# Point mutations in a nanobody designed against D,D-heptose 1,7-bisphosphate phosphatase

The target was D,D-heptose 1,7-bisphosphate phosphatase, a bacterial enzyme of heptose biosynthesis. The site comprised an acidic helical surface, a neighbouring strand and the surrounding loops.

Target sequence: MKQKAIFLDRDGTLNIDHGYVHQIDDFEFIEGVIPTLRKLKQMGYLLVLVTNQSGIARGYFTEDQFLQLTEWFDWSLAEQGIDFDGLYYCPHHPDGIGEYKEDCDCRKPKAGMFIQAINDLNIDPTKSIMVGDKLEDLLAAENAGVKTKILVKTGKPVTDEGIKKADFVLDSLVDLPKML

Starting nanobody (VHH, 126 residues): QVQLQESGGGLVQAGGSLRLSCAASGSTSGILITGWYRQAPGKEREFVAGIIRSVVTDYADSVKGRFTISRDNAKNTVYLQMNSLKPEDTAVYYCAVYDSHSIPKDRYAEKWLDYWGQGTQVTVSS

Predicted starting complex, target first:
Amino acid sequence: MKQKAIFLDRDGTLNIDHGYVHQIDDFEFIEGVIPTLRKLKQMGYLLVLVTNQSGIARGYFTEDQFLQLTEWFDWSLAEQGIDFDGLYYCPHHPDGIGEYKEDCDCRKPKAGMFIQAINDLNIDPTKSIMVGDKLEDLLAAENAGVKTKILVKTGKPVTDEGIKKADFVLDSLVDLPKML
Amino acid sequence: QVQLQESGGGLVQAGGSLRLSCAASGSTSGILITGWYRQAPGKEREFVAGIIRSVVTDYADSVKGRFTISRDNAKNTVYLQMNSLKPEDTAVYYCAVYDSHSIPKDRYAEKWLDYWGQGTQVTVSS
């Protein structure tokens, strides 16, 4: 039986975008997001994180630092009764350093993280939703066949191109359950 | 392709210690998760310990406090230090790796593991 999912960007959608957030002390959930995630799980959605982490590729922080923060993130939500179903990240950038210098298929607006999650978790993209704060989030979701593309105002300033691509524009992820 | 070579198994008396090694060769830069699994005679293979890169460790309840997993990045080798061994720890021990940039909910499930070692026998006598 195929599953329905909410694909979620991290910075600017789940947490305040302080820029290259890689430390627990700098990670701040946006107000209302935690109970919202709980509600979405209760409504039968898988929760799937899809995040570009070009700070790794640029050398601003390490993949180990990102994974330590991600373990804390996963644990924090589990304490609140929320089990994320998958956490997908892209550590690459064409202008990156060393092993991370790559024009990969996983970096949004390419669909690689979405396609992997769809296959891994048996997701029906036509019953699924992407929520992000940037045009690249919506384009990646579209390229993966995700039905509903939602732009939130809690991160980067919305653009005319982002508004045009979005099926809905919300002030925050907090407003999503009302629509379902 | 990744090749895994286990070593360090053997016979030990109860209360003793062994250190298992899992040396990885080939295209190792994408390895995210390394895990140790064990299979006792007549039983299903079970998770023992896992490490994500070199920083996040997890253990089965039956081995917590007795086993320690660690990674030597310079040698591309993951170790399992096994202390206070018991007869019920007797099994073939396997290492396996997951080559990806994702952490599924059931992160150590065998279905995610791309490459497996041949196994090394650990026997704990009474």
């Amino acid at each position: 039986m195929k599953q329905k999912a909410i694909f979620l960007d991290r910075d600017g959608t789940l947490n305040i975008d302080h820029g290259y957030v890689h430390q627990i002390d700098d990670f701040e959930f946006i107000e209302g997001v935690i109970p919202t995630l709980r509600k979405l799980k209760q409504m039968g959605y898988l929760l799937v994180l899809v995040t570009n982490q070009s700070g790794i590729a640029r050398g601003y922080f390490t993949e180990d630092q990102f994974l330590q923060l991600t373990e804390w993130f996963d644990w924090s939500l589990a304490e609140q009764g929320i089990d994320f179903d998958g956490l997908y990240y892209c550590p690459h950038h064409p202008d990156g350093i060393g092993e991370y210098k790559e024009d990969c298929d996983c970096r949004k607006p390419k669909a690689g993280m979405f396609i992997q999650a769809i296959n891994d978790l048996n997701i029906d993209p036509t019953k699924s939703i992407m929520v992000g704060d940037k045009l690249e989030d919506l384009l990646a979701a579209e390229n993966a066949g995700v039905k509903t593309k939602i732009l939130v105002k809690t991160g980067k300033p919305v653009t005319d191109e982002g508004i045009k691509k979005a099926d809905f524009v919300l002030d925050s992820l907090v407003d999503l359950p009302k629509m379902l | 392709q990744v090749q895994l070579q286990e070593s360090g198994g053997g016979l030990v008396q109860a209360g003793g210690s062994l250190r298992l090694s899992c040396a990885a060769s080939g295209s190792t830069s994408g390895i995210l998760i390394t895990g140790w699994y064990r299979q006792a005679p007549g039983k299903e293979r079970e998770f023992v310990a896992g490490i994500i890169r070199s920083v996040v460790t997890d253990y089965a309840d039956s081995v917590k406090g007795r086993f320690t997993i660690s990674r030597d990045n310079a040698k591309n080798t993951v170790y399992l230090q096994m202390n206070s061994l018991k007869p019920e720890d007797t099994a073939v021990y396997y290492c396996a790796v997951y080559d990806s940039h994702s952490i599924p909910k059931d992160r150590y499930a065998e279905k995610w593991l791309d490459y497996w070692g041949q196994g090394t026998q650990v026997t704990v006598s009474s």

Residues are numbered sequentially along each chain, without an antibody numbering scheme. At the start, the binder's CDR2 lay against the target helix bearing E63, D64, L67 and E71, while CDR3 paired with the backbone of target D85, L87 and Y89 and reached target D120. All complexes were modelled, and the outcomes drawn from them are predictions rather than measurements. Each round made one mutation in the running best binder.

Round 1. L32→V in CDR1 was predicted to stabilize the complex and was carried forward. Leucine had packed against target L67, whereas the shorter valine only grazed target E63, L67 and Y89. Hydrogen bonds appeared from binder N73, Y98 and H101 to target D64, D120 and E63, respectively, and binder D58 no longer sat near the like-charged target E71, although contacts with target Q68 and Q116 were lost. The smaller side chain may have let the interface settle more favorably.

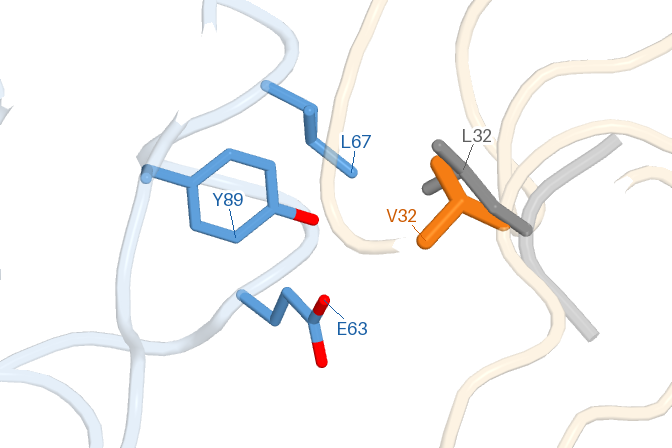
L32→V beside target E63, L67 and Y89, with the old side chain in gray, the new one in orange and target residues in blue. These views use one predicted model apiece and draw its polar contacts as dashes; a bond that most other predictions lack is treated as absent in the text.

Round 2. The CDR3 variant H101→F was expected to keep the affinity of the running best, and histidine stayed. Phenylalanine preserved the backbone hydrogen bond with target Y89 and the packing on Y89 and P91. It gave up the hydrogen bond to target E63 but rested against E63 and H92, apparently an even exchange.

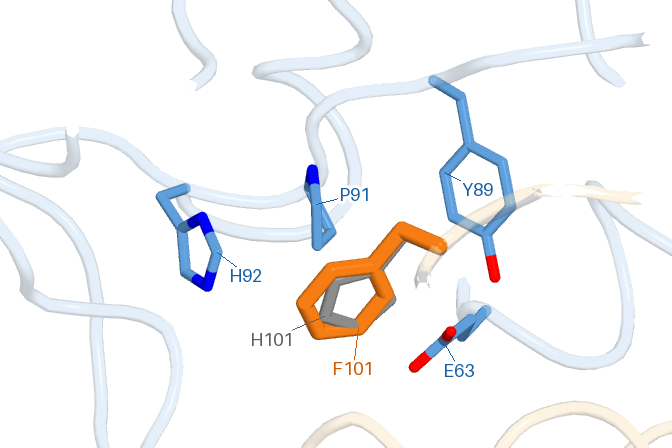
H101→F with target E63, Y89, P91 and H92.

Round 3. With I52→T in CDR2, the modelled association deteriorated sharply, and the mutation was dropped. Isoleucine had packed against target L67. The variant could not be placed reliably on the target, so its contacts were unknown, but the smaller, polar threonine plausibly weakened an important hydrophobic contact.

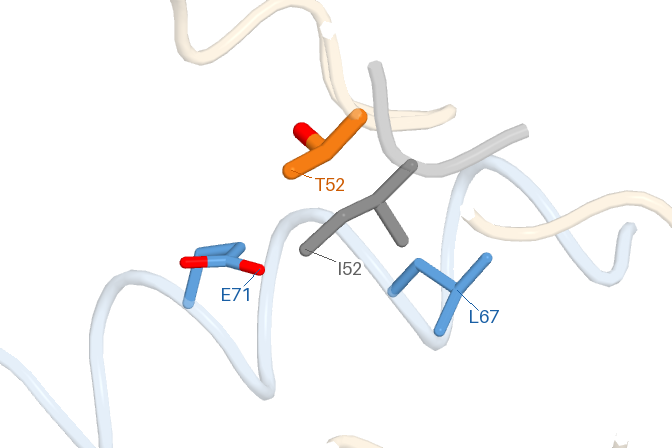
I52→T with target L67 and E71.

Round 4. R53→Y in CDR2 amounted to a large predicted setback and was discarded. Arginine had formed salt bridges with target E63 and D64 and packed on E63 and L67. Tyrosine lay against these same residues and hydrogen-bonded to target E99, but the salt bridges disappeared, as did the bond from binder N73 to target D64. The rigid, bulky ring may have fitted this helix poorly despite its new contacts.

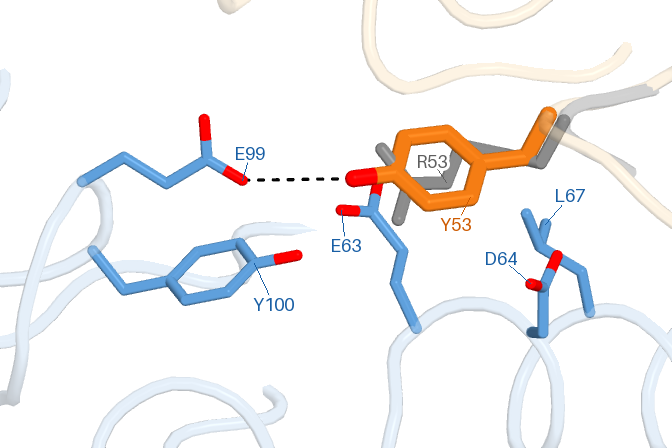
R53→Y with target E63, D64, L67 and E99.

Round 5. The CDR2 variant V56→L was computed to bind far less tightly than the running best and was not kept. Valine had touched target E71, and leucine reached L67 as well. Binder R53 exchanged its salt bridge with target D64 for one with E99, and binder N73 also lost D64, suggesting that the longer side chain displaced its neighbours.

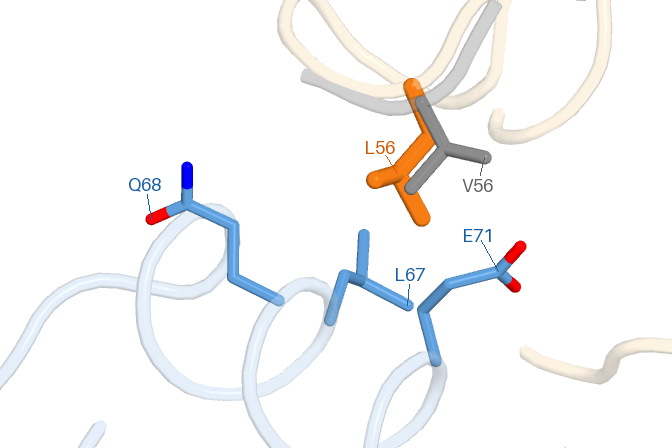
V56→L with target L67, Q68 and E71.

Round 6. Evaluation of K105→R in CDR3 gave a binder predicted to be as tight as the running best, which stood. Arginine retained the salt bridge with target D83 and the backbone bond with D85. It lost the salt bridge with target D85, but hydrogen-bonded to the backbone of target F84 and avoided lysine's proximity to the positive target K41. These effects seemingly cancelled.

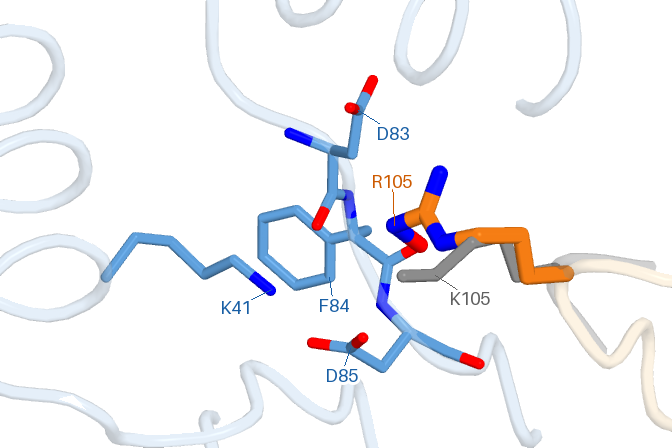
K105→R with target K41, D83, F84 and D85.

Round 7. S54→V in CDR2 strongly destabilized the modelled complex and was rejected. Serine had hydrogen-bonded to target D64; valine packed on that residue and bonded to it through the backbone, while binder N73 lost its bond there. Placing methyl groups instead of a hydroxyl against a carboxylate was the likely cost.

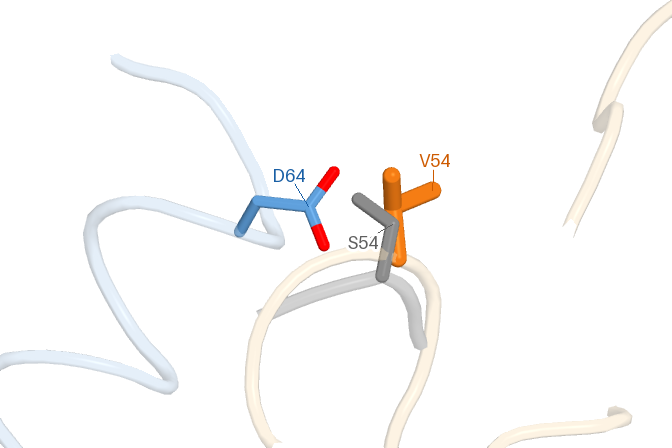
S54→V with target D64.

Round 8. The CDR3 variant W112→F was predicted to gain affinity and became the running best. Either ring rested on target D120. Binder V55 and S100 gained packing on target Q68 and Q116, respectively, while binder I103 lost its packing on target L87. The smaller ring may have eased the fit, although the contacts offered no clear explanation.

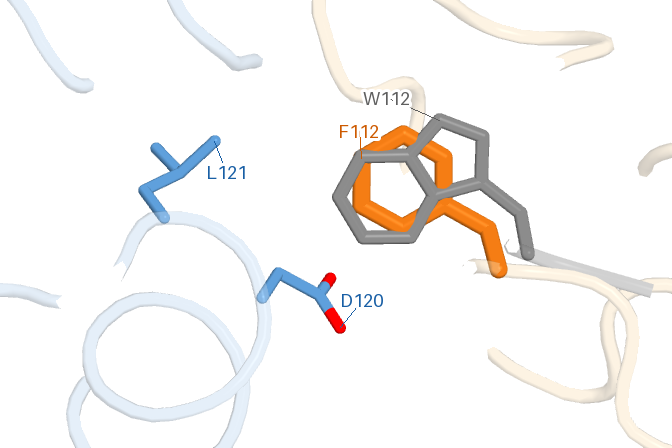
W112→F with target D120 and L121.

Round 9. With Y98→R in CDR3, the computed association improved, and the mutation joined L32→V/W112→F in the running best. Tyrosine's hydrogen bond to target D120 became a salt bridge. Charge pairing with this helical aspartate probably outweighed the loss of packing between binder S100 and target Q116.

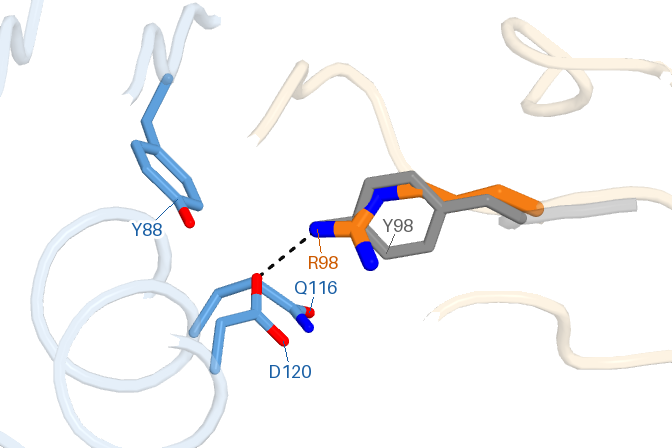
Y98→R with target Y88, Q116 and D120.

Round 10. R107→P in CDR3 was a neutral change in the predictions and was not adopted. Arginine had formed a salt bridge with target E71, whereas proline made no persistent contact with the target. That bridge apparently contributed little, or a stiffer loop compensated for its loss.

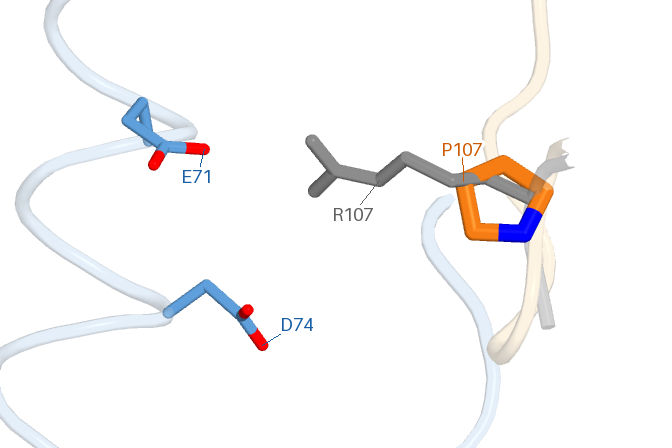
R107→P with target E71 and D74.

Round 11. The CDR3 variant S102→I was predicted to bind much less tightly than the running best, so serine remained. Isoleucine kept serine's contact with target Y88 and added Q116. However, binder K105 lost its salt bridge with target D85, and binder N73 its bond to target D64. A bulky, branched residue may have crowded the segment that paired with the target strand.

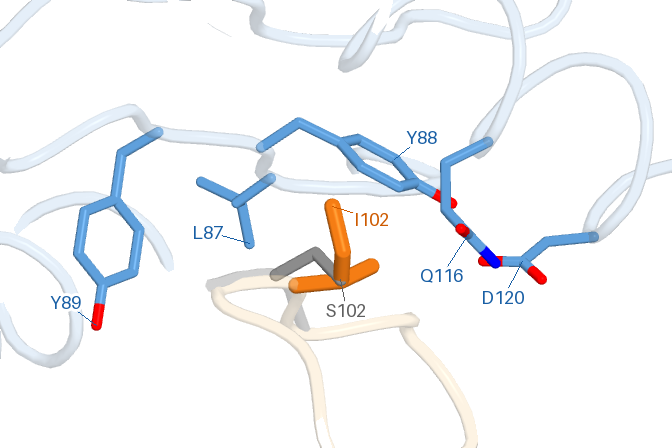
S102→I with target L87, Y88, Y89 and Q116.

Round 12. When S29→F in CDR1 was evaluated, its expected affinity matched that of the running best, which was retained. Serine had lain against target E99, and phenylalanine extended this contact to target Y100, while the bond from binder N73 to target D64 lapsed. Covering more of this target loop brought no evident net benefit.

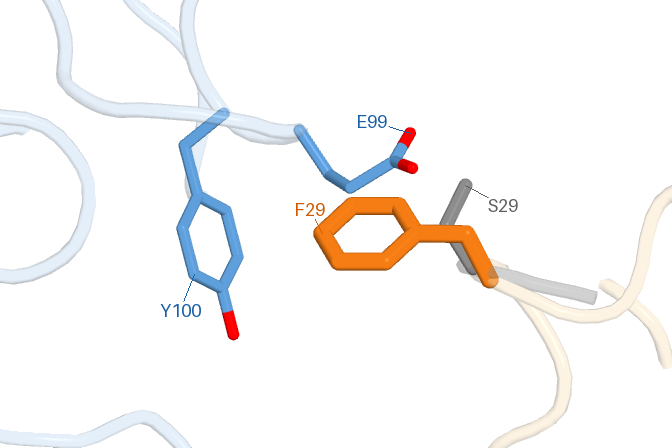
S29→F with target E99 and Y100.

Round 13. I103→F in CDR3 was predicted to destabilize the complex and was set aside. Phenylalanine kept the backbone bond with target L87 and added packing on L67 and L87. Nearby, binder H101 lost its bond to target E63 and its backbone pairing with target Y89, and binder H101 and S102 made other hydrogen bonds to that backbone. The ring probably gained its packing at the expense of the strand alignment.

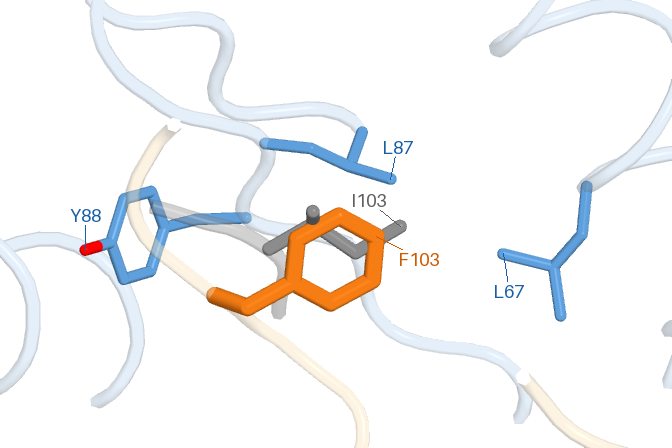
I103→F with target L67, L87 and Y88.

Round 14. With R53→L in CDR2, the modelled association held, and the running best was unchanged. Leucine packed against target E63, D64 and L67 without arginine's salt bridges, and binder S54 gained a backbone hydrogen bond to target D64. Positive charge thus appeared dispensable here, pointing to shape as the more likely problem with tyrosine.

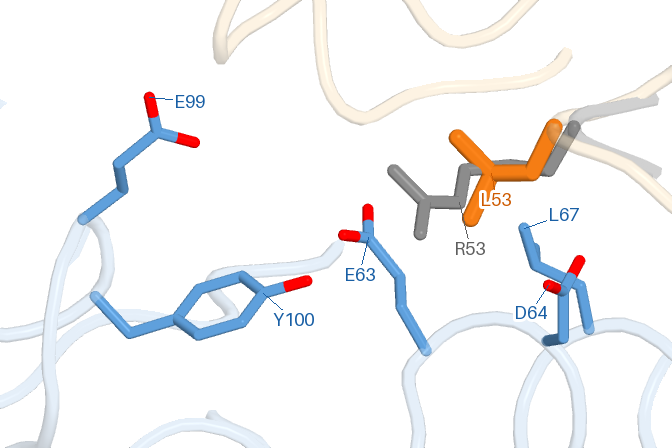
R53→L with target E63, D64 and L67.

Round 15. R53→K was computed to be neutral, and arginine was kept. Lysine preserved the packing on target E63 and L67 and the salt bridge with E63, but not the bridge with D64. As with leucine, binder S54 gained a backbone bond to target D64 and binder N73 lost its bond there. A non-aromatic chain able to lie along the helix seemed sufficient.

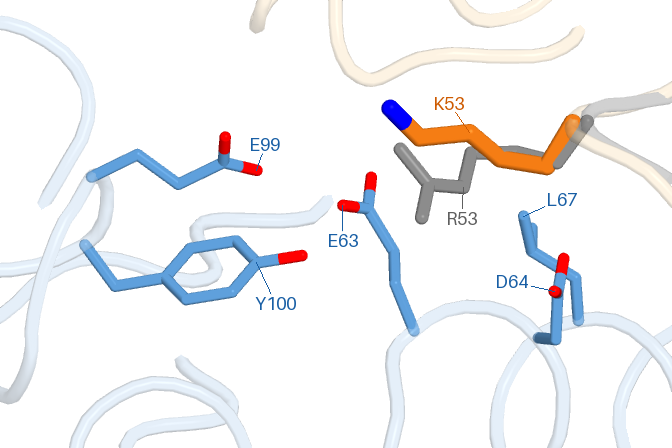
R53→K with target E63, D64 and L67.

Round 16. The CDR3 variant P104→L was predicted to bind about as tightly as the running best and was not carried forward. Proline had only brushed target D85, G86, Y88 and L121, whereas leucine packed against Y88 and D120. Binder S100 gained a hydrogen bond to target Q116, but binder K105 lost its salt bridge with target D83, possibly offsetting the gains.

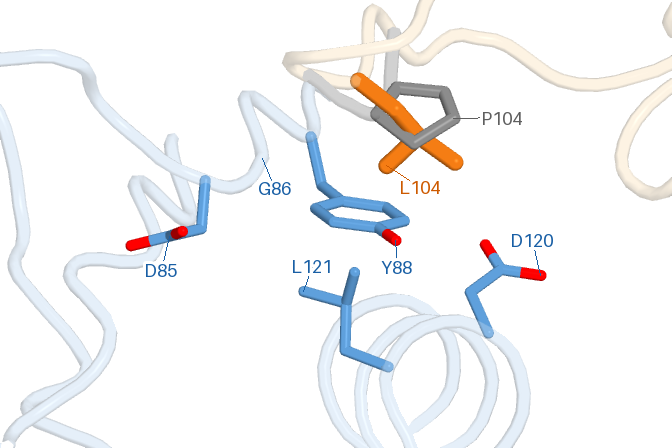
P104→L with target D85, G86, Y88, D120 and L121.

The best design overall carried L32→V/Y98→R/W112→F. It was predicted to bind far better than the starting nanobody, and its interface was modelled with confidence.

Final sequence: QVQLQESGGGLVQAGGSLRLSCAASGSTSGIVITGWYRQAPGKEREFVAGIIRSVVTDYADSVKGRFTISRDNAKNTVYLQMNSLKPEDTAVYYCAVRDSHSIPKDRYAEKFLDYWGQGTQVTVSS

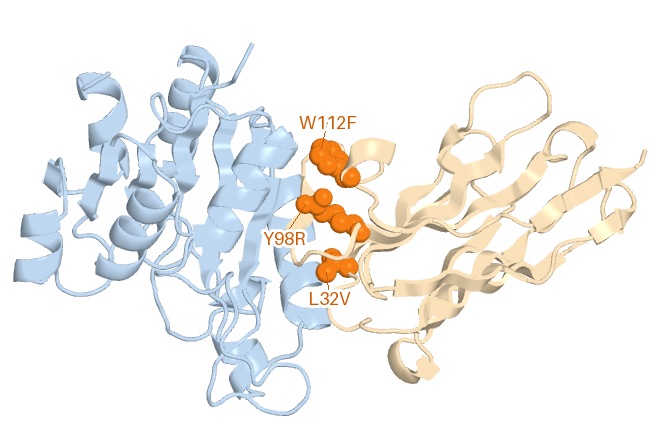
The whole final complex, with the target in pale blue, the binder in pale orange and the side chains that differ from the start as orange spheres.

Against the acidic target helix, the predictions favored a closely fitted CDR2: hydrophobic I52 on target L67, small, polar S54 on target D64 and compact V56 on target E71. Binder position 53 accepted arginine, lysine or leucine, and valine was preferred to leucine at position 32 of CDR1. In CDR3, they favored backbone pairing of H101, I103 and K105 with target Y89, L87 and D85, respectively, with a small residue at binder position 102. At target D120, they preferred a positive arginine at binder position 98 and phenylalanine over tryptophan at 112.

The predictions disfavored polar threonine at binder position 52, aromatic rings at 53 and 103, and added hydrophobic bulk at 54, 56 and 102. The substitutions tried at binder positions 29, 101, 104, 105 and 107 made little difference. Overall, they favored modest trimming and a well-placed charge over larger side chains that simply touched more of the target.